User: The target is TsaE from Chitinophaga, a protein involved in making the tRNA modification threonylcarbamoyladenosine. The binder is a 75-residue minibinder.

Target sequence: MEWTFSQEELSATAASFWQHYKGQHIFTLEGPMGAGKTTFVKALCAARGVEDATASPTFSIINEYAFSENGQQYSIYHLDLYRLKDEEEAIAAGVEDTLYREHAISFVEWPDIISDLLPPETVRLQLSVLPDKKRLLRVG

Starting binder sequence: QPWSTGRLVGAVWRRLRNENPDNLDESILQEALAEVRELLGGNPEAYEAMKAWVEKQFQRDLRRLAKRQAEAAAQ

Where does the binder sit?

Model: Its opening loop and helix 1 lie by the target's Gly23 to Ile26, Glu96 to Ala104, and Glu121. Its helix 3 runs past the target's Asp116 to Pro120 and on toward Glu87, Glu88 and Ile91. Every structure and outcome here is a computational prediction, with no assay behind it.

User: What happens with R14K and R17W, both in helix 1?

Model: Predicted binding is reduced, so the starting design stays. In it, the binder's Arg14 forms salt bridges with the target's Glu96 and Asp97 and rests against Tyr100, while Arg17 also pairs with Glu96. The variant cannot be placed reliably, so its contacts are unknown. Removing a positive charge beside these acids may hurt, but the changes cannot be judged separately.

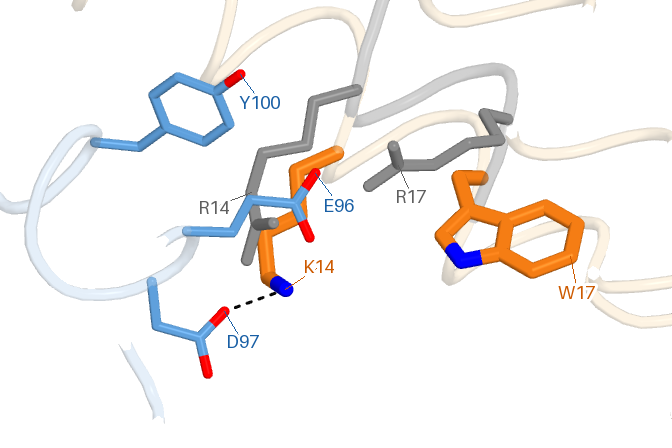
R14K and R17W beside the target's Glu96, Asp97 and Tyr100, with old side chains gray, new ones orange and target residues blue. Dashes in these pictures mark polar contacts in a single prediction; the discussion ignores those that don't recur across predictions.

User: What about R7K in helix 1 with W53I in helix 3?

Model: This pair is predicted to diminish binding sharply and is dropped. The binder's Arg7 touches the target's His25 and hydrogen-bonds to the Arg101 backbone. Its Trp53 covers the target's Leu118, Pro119 and Pro120 and hydrogen-bonds to the Leu118 backbone. The variant has no dependable pose. Isoleucine may cover that surface less well than a flat ring, though the lysine could also be responsible.

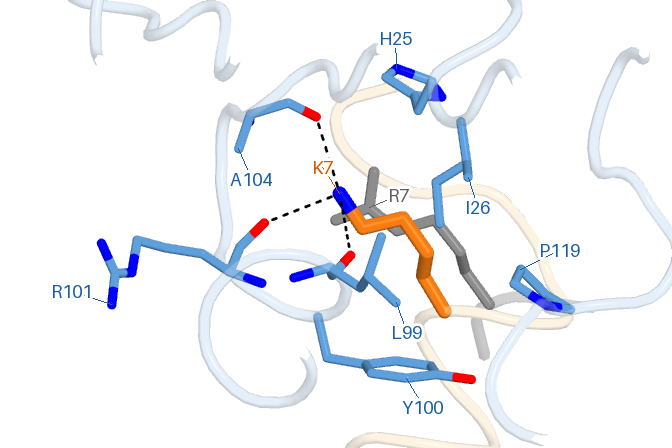
R7K near the target's His25, Ile26, Tyr100 and Arg101.

User: And W53F alone?

Model: Predicted binding is essentially unchanged, and tryptophan stays. Phenylalanine still lies against the target's Leu118, Pro119 and Pro120 but cannot donate the hydrogen bond. The binder's Ser4 also comes against the target's Glu121. Aromatic rings stack well on proline, and that packing appears to matter more than the bond.

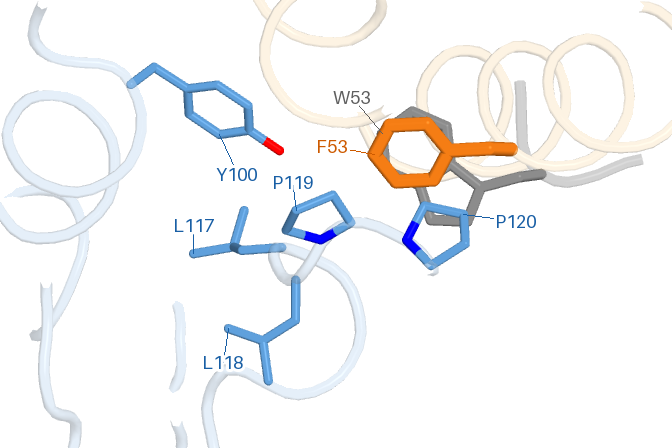
W53F with the target's Leu118, Pro119 and Pro120.

User: How does W3S, in the opening loop, fare?

Model: It leaves predicted binding about the same and is not kept. The binder's Trp3 leans on the target's Glu102, whereas serine sits against Gly23 and hydrogen-bonds to its backbone. The binder's Trp53 also gains contact with the target's Tyr100. A bulky ring seems optional in this loop.

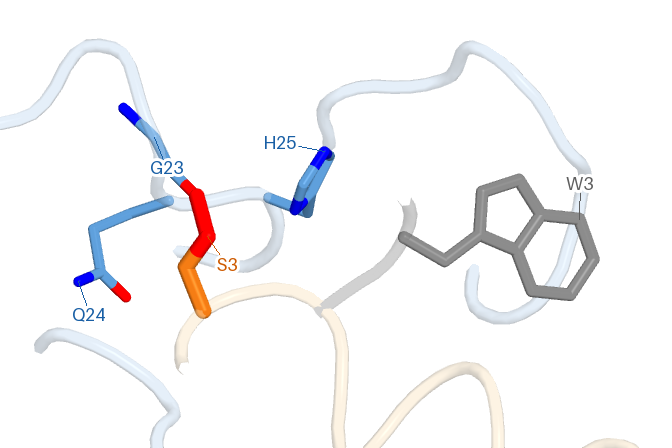
W3S near the target's Gly23, Gln24 and His25, with the old binder laid onto the new pose.

User: What do W3Y and R14V do together?

Model: They are predicted to boost binding, making this the best design so far. The binder's Tyr3 trades tryptophan's contact with the target's Glu102 for packing against His25 and a hydrogen bond to the His103 backbone. Val14 gives up arginine's salt bridges but still touches the target's Glu96 and Tyr100. Either change could supply the gain, and position 14 evidently can do without a charge.

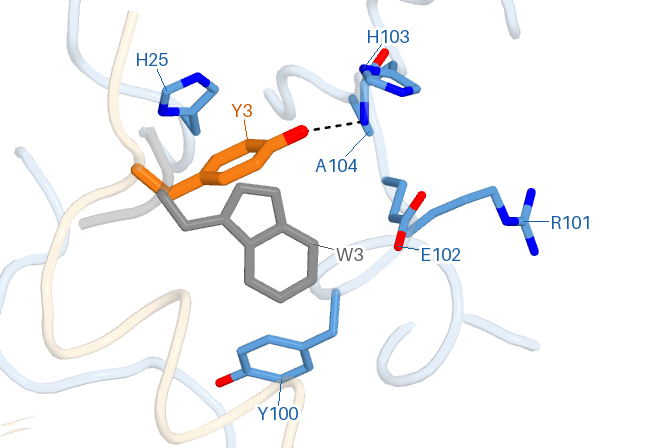
W3Y beside the target's His25, Glu102 and His103.

User: From that design, what about R7E with R60D in helix 3?

Model: Predicted binding is reduced, and neither is kept. The binder's Glu7 hydrogen-bonds with the target's His25 and Ile26, replacing arginine's bonds to the Tyr100 and Arg101 backbone. Asp60 loses Arg60's salt bridge with the target's Glu96 and sits near another negative charge, Asp116. Elsewhere, the binder's Lys67 gains a salt bridge and Trp53 loses its hydrogen bond. Repulsion at position 60 is a plausible cause, though not an isolated one.

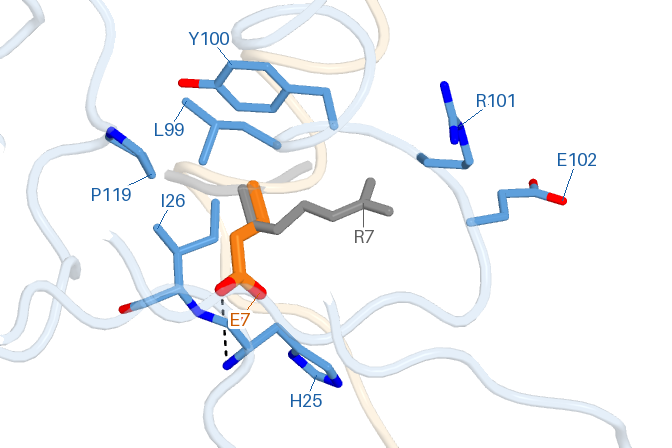
R7E among the target's His25, Ile26, Tyr100 and Arg101.

User: What is the effect of M50K and R64L in helix 3?

Model: Predicted binding barely moves, so neither carries forward. Lys50 keeps methionine's contact with the target's Pro120 and adds a salt bridge to Glu121. Leu64 merely rests against the target's Glu88, where Arg64 forms a salt bridge and touches Ile91. The binder's Lys67 now pairs with Glu88, so gains and losses may cancel.

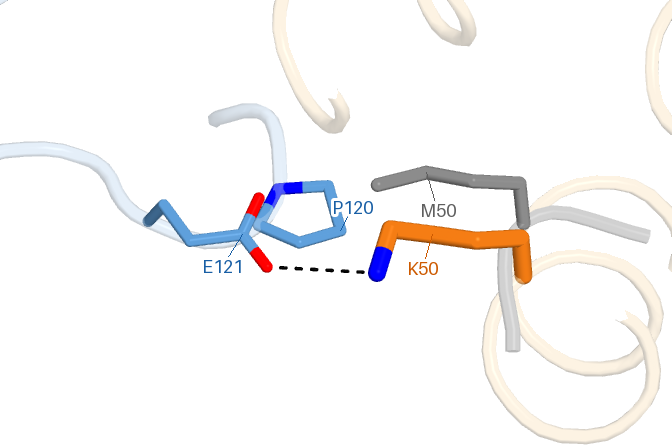
M50K next to the target's Pro120 and Glu121.

User: And A11I, in helix 1?

Model: Predicted binding is improved, and this becomes the best design so far. The binder's Ala11 only grazes the target's Tyr100, while isoleucine fits against both Tyr100 and Glu102. The binder's Trp53 also reaches Tyr100, and several hydrogen bonds elsewhere shift or disappear. The larger nonpolar side chain probably fills space that alanine leaves open beside the ring.

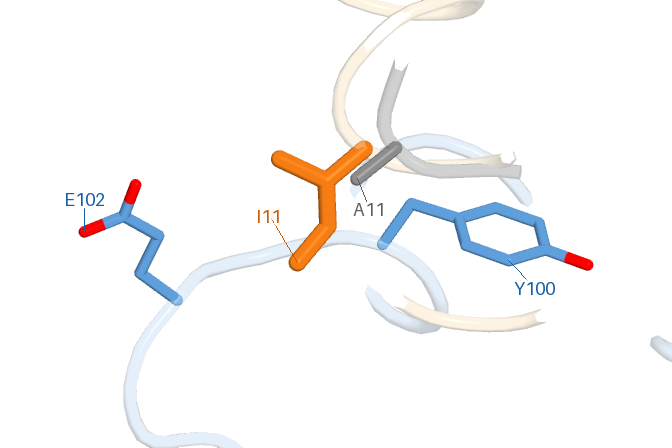
A11I with the target's Tyr100 and Glu102.

User: How about K56Y with R60I, both in helix 3?

Model: Predicted binding is greatly reduced, so both are discarded. Tyr56 still touches the target's Asp116, but a hydrogen bond replaces lysine's salt bridge. The binder's Arg60 pairs with the target's Glu96 and lies along Ile91, whereas Ile60 only brushes Glu87 and Asp116. The binder's Arg64 gains a salt bridge to Glu87, yet removing positive charges from this acidic area probably costs more.

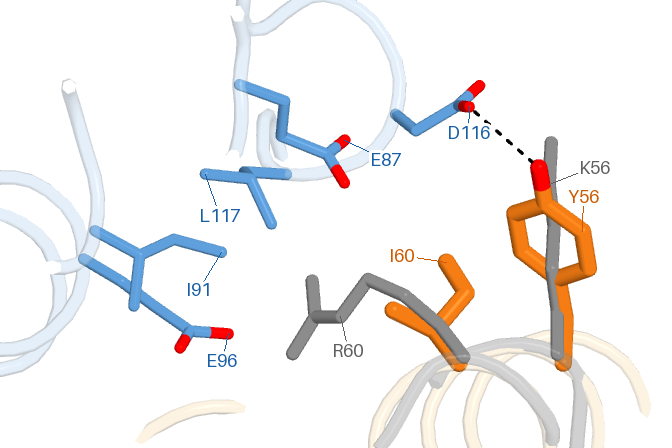
K56Y and R60I near the target's Glu87, Ile91, Glu96 and Asp116.

User: What does R60E do by itself?

Model: It is predicted to diminish binding severely, and arginine stays. The variant yields no trustworthy pose to read contacts from. Still, it puts an acid where the binder's Arg60 pairs with the target's Glu96, so attraction likely turns into repulsion.

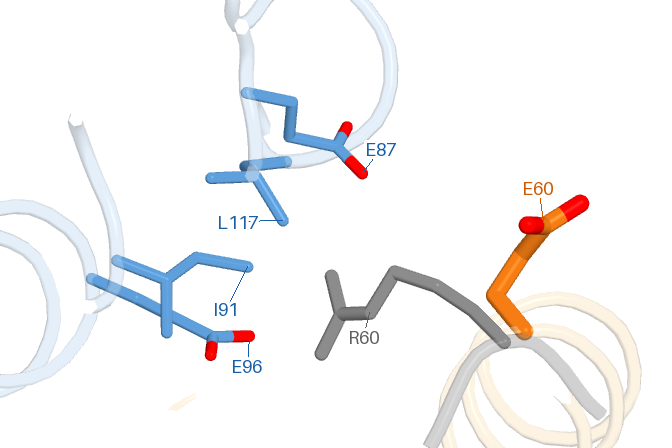
R60E with the target's Glu87, Ile91, Glu96 and Leu117.

User: And R64E, one turn further along?

Model: Here predicted binding is strongly reduced, and the change is dropped. In the best design so far, the binder's Arg64 lies against the target's Ile91, while glutamate ends up close to the like-charged Glu88. Since leucine is tolerated here alongside M50K, the added negative charge looks more damaging than the missing arginine.

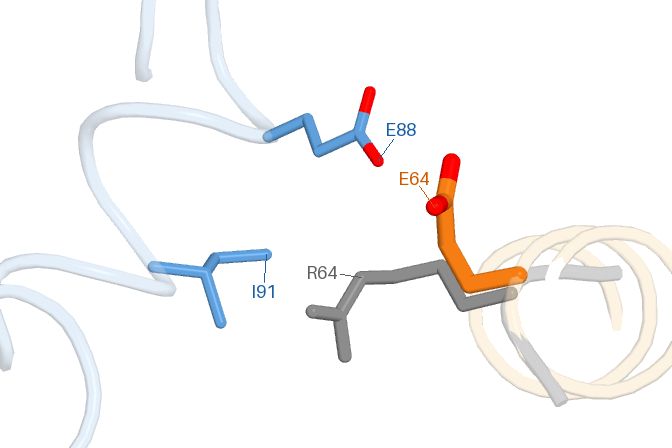
R64E beside the target's Glu88 and Ile91.

User: What comes of R7Y?

Model: This change is predicted to boost binding and joins the best design so far. Like arginine, the binder's Tyr7 nestles against the target's His25, Ile26 and Tyr100 and hydrogen-bonds to the Arg101 backbone. It loses a bond to Glu121 but adds bonds to the backbone of His103 and Ala104. The binder's Trp53 also gains packing against the target's Leu118 and Pro120. A rigid ring with a polar tip seems to suit a niche offering both packing surface and free backbone groups.

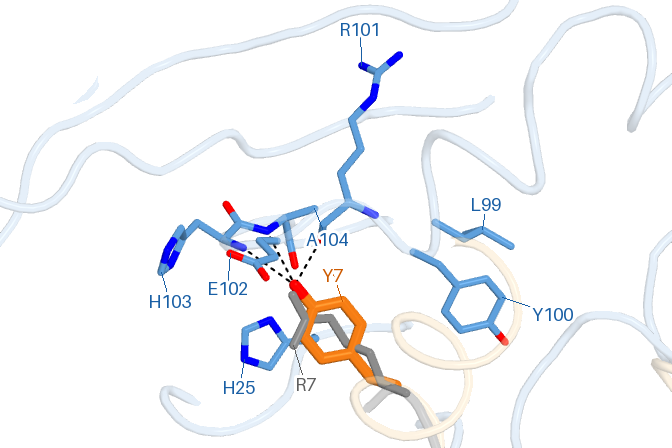
R7Y among the target's His25, Tyr100, Arg101, His103 and Ala104.

User: What about V14M together with R60K?

Model: With these, predicted binding is improved, and both carry forward. Met14 keeps valine's contacts with the target's Glu96 and Tyr100 and extends to Asp97. Lys60, like arginine, pairs with the target's Glu96 and touches Leu117. The binder's Ser4 gains a backbone hydrogen bond with the target's Gly23, and its Tyr3 and Ala49 meet His25 and Pro120 respectively. Its Arg17 and Asn18 lose their links to Asp97. Neither change can be credited alone.

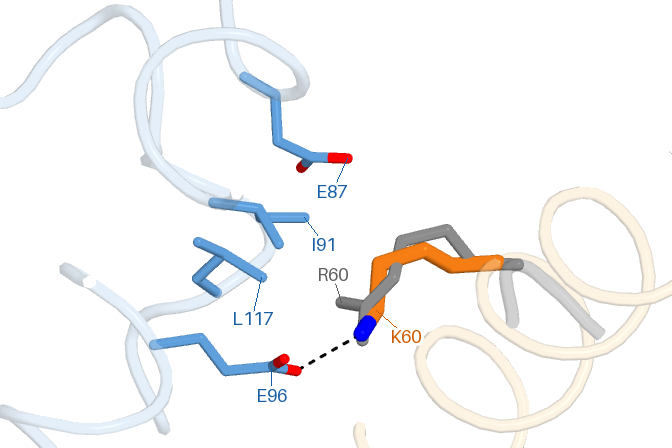
R60K near the target's Glu87, Ile91, Glu96 and Leu117.

User: Then what does M14A do?

Model: Predicted binding is practically unchanged, and methionine stays. Alanine only skims the target's Tyr100 and no longer reaches Glu96 or Asp97, and the binder's Ser4 loses its bond with Gly23. Methionine's extra contacts therefore seem to add little.

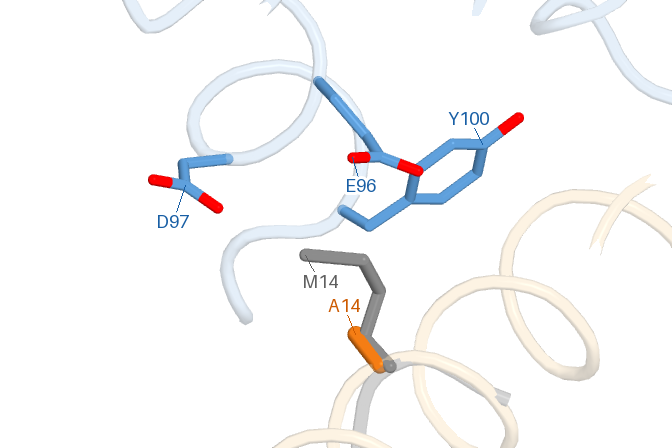
M14A with the target's Glu96, Asp97 and Tyr100.

User: And Y7R, restoring the original residue?

Model: The reversal is predicted to diminish binding substantially, so tyrosine remains. Arginine still touches the target's His25 and Ile26 and bonds to the Arg101 and Ala104 backbone, but it loses the Tyr100 packing and the His103 bond. The binder's Ser4, Ile11 and Ala49 also lose contacts, which suggests that tyrosine helps seat the wider interface.

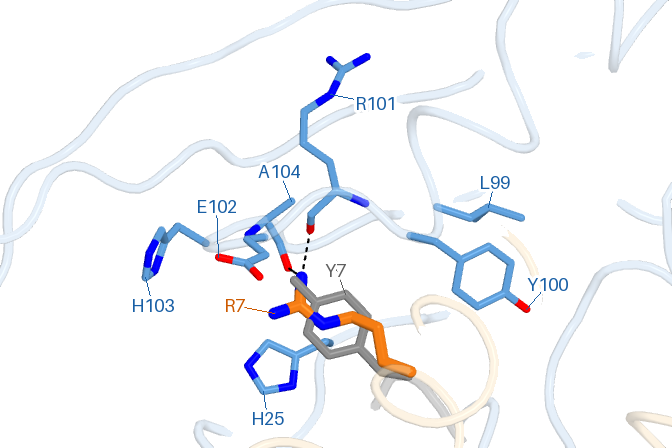
Y7R amid the target's His25, Tyr100, Arg101, His103 and Ala104.

User: How do R17E and W53R fare?

Model: Predicted binding is reduced by a wide margin, and neither is kept. The binder's Arg17 pairs with the target's Glu96, and its Trp53 now spans Tyr100 and Leu117 through Pro120, bonding to the Asp116 and Leu118 backbone. The variant's placement is too uncertain to show contacts. An acid facing Glu96, or a charge on that nonpolar patch, could each explain the loss.

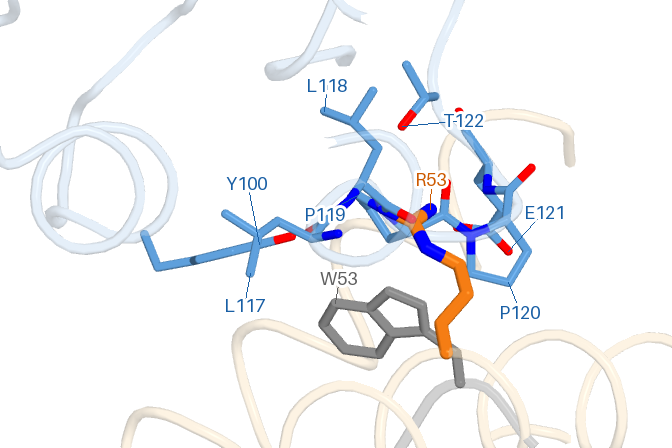
W53R by the target's Tyr100 and Leu117 to Pro120, with the variant laid onto the earlier design's pose.

User: What about P2G and Y3N in the opening loop?

Model: They leave predicted binding roughly unchanged and are not adopted. The binder's Pro2 hardly reaches the target's Gly23, while Gly2 bonds through its backbone to Glu121. Asn3 exchanges tyrosine's contacts with the target's His25 and His103 for hydrogen bonds with Gln24 and Ile26 and packing that extends to Val123. The binder's Ser4 and Ala49 lose contacts. The loop appears to have several comparable ways to settle.

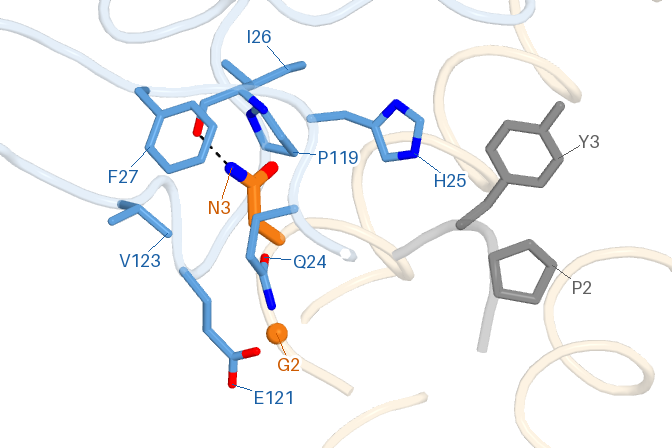
P2G and Y3N near the target's Gln24, Ile26, Glu121 and Val123, with the old binder laid onto the new pose.

User: And S4G with R17Q?

Model: Together they are predicted to diminish binding markedly, so both are dropped. Gly4 loses serine's backbone hydrogen bond with the target's Gly23 and makes only glancing contacts. Gln17 has no lasting hold on the target, where arginine pairs with Glu96. The Gly23 bond also disappears in variants with unchanged predicted binding, so the lost salt bridge or glycine's extra flexibility is a likelier cause.

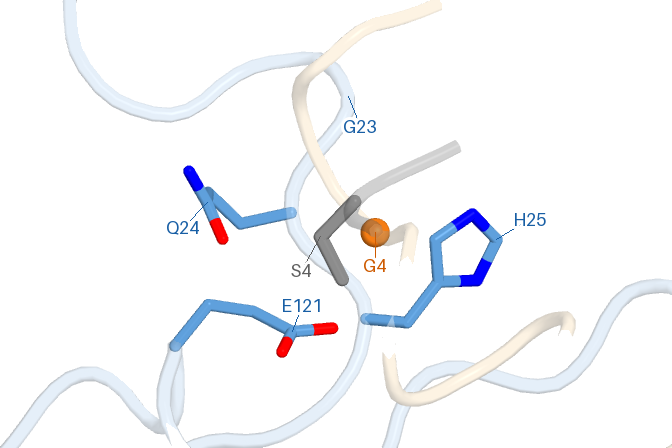
S4G beside the target's Gly23, Gln24, His25 and Glu121.

User: Which design is best overall?

Model: The variant that adds V14M and R60K. Relative to the start it carries W3Y, R7Y, A11I, R14M and R60K. Its predicted binding is greatly improved, and its interface is modelled with confidence.

Final binder sequence: QPYSTGYLVGIVWMRLRNENPDNLDESILQEALAEVRELLGGNPEAYEAMKAWVEKQFQKDLRRLAKRQAEAAAQ

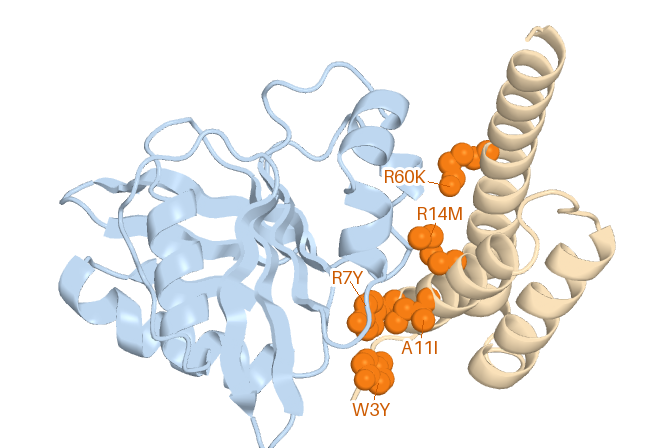
The whole final complex, with the target pale blue, the binder pale orange and side chains that differ from the start as orange spheres.

User: So what does this target want from a binder?

Model: The predictions favor close packing around the target's Tyr100, with positive charges facing the nearby acids. Single changes support tyrosine at binder position 7, reaching the backbone of the target's Arg101, His103 and Ala104, and isoleucine at 11, against Tyr100. An aromatic ring at 53 suits the target's Leu118 to Pro120, with tryptophan and phenylalanine about equal.

They also favor lysine or arginine at binder position 60, facing the target's Glu96. Arg17 near Glu96 and Lys56 near Asp116 look worth keeping, though both are only changed in pairs. The backbone of binder residues 5 and 6 holds the target's Glu121, while positions 3 and 14 accept varied side chains.

The clearest things to avoid are acids at 60 or 64 and a return to arginine at 7. Non-aromatic residues at 53 also look unfavorable, though that evidence comes only from paired changes.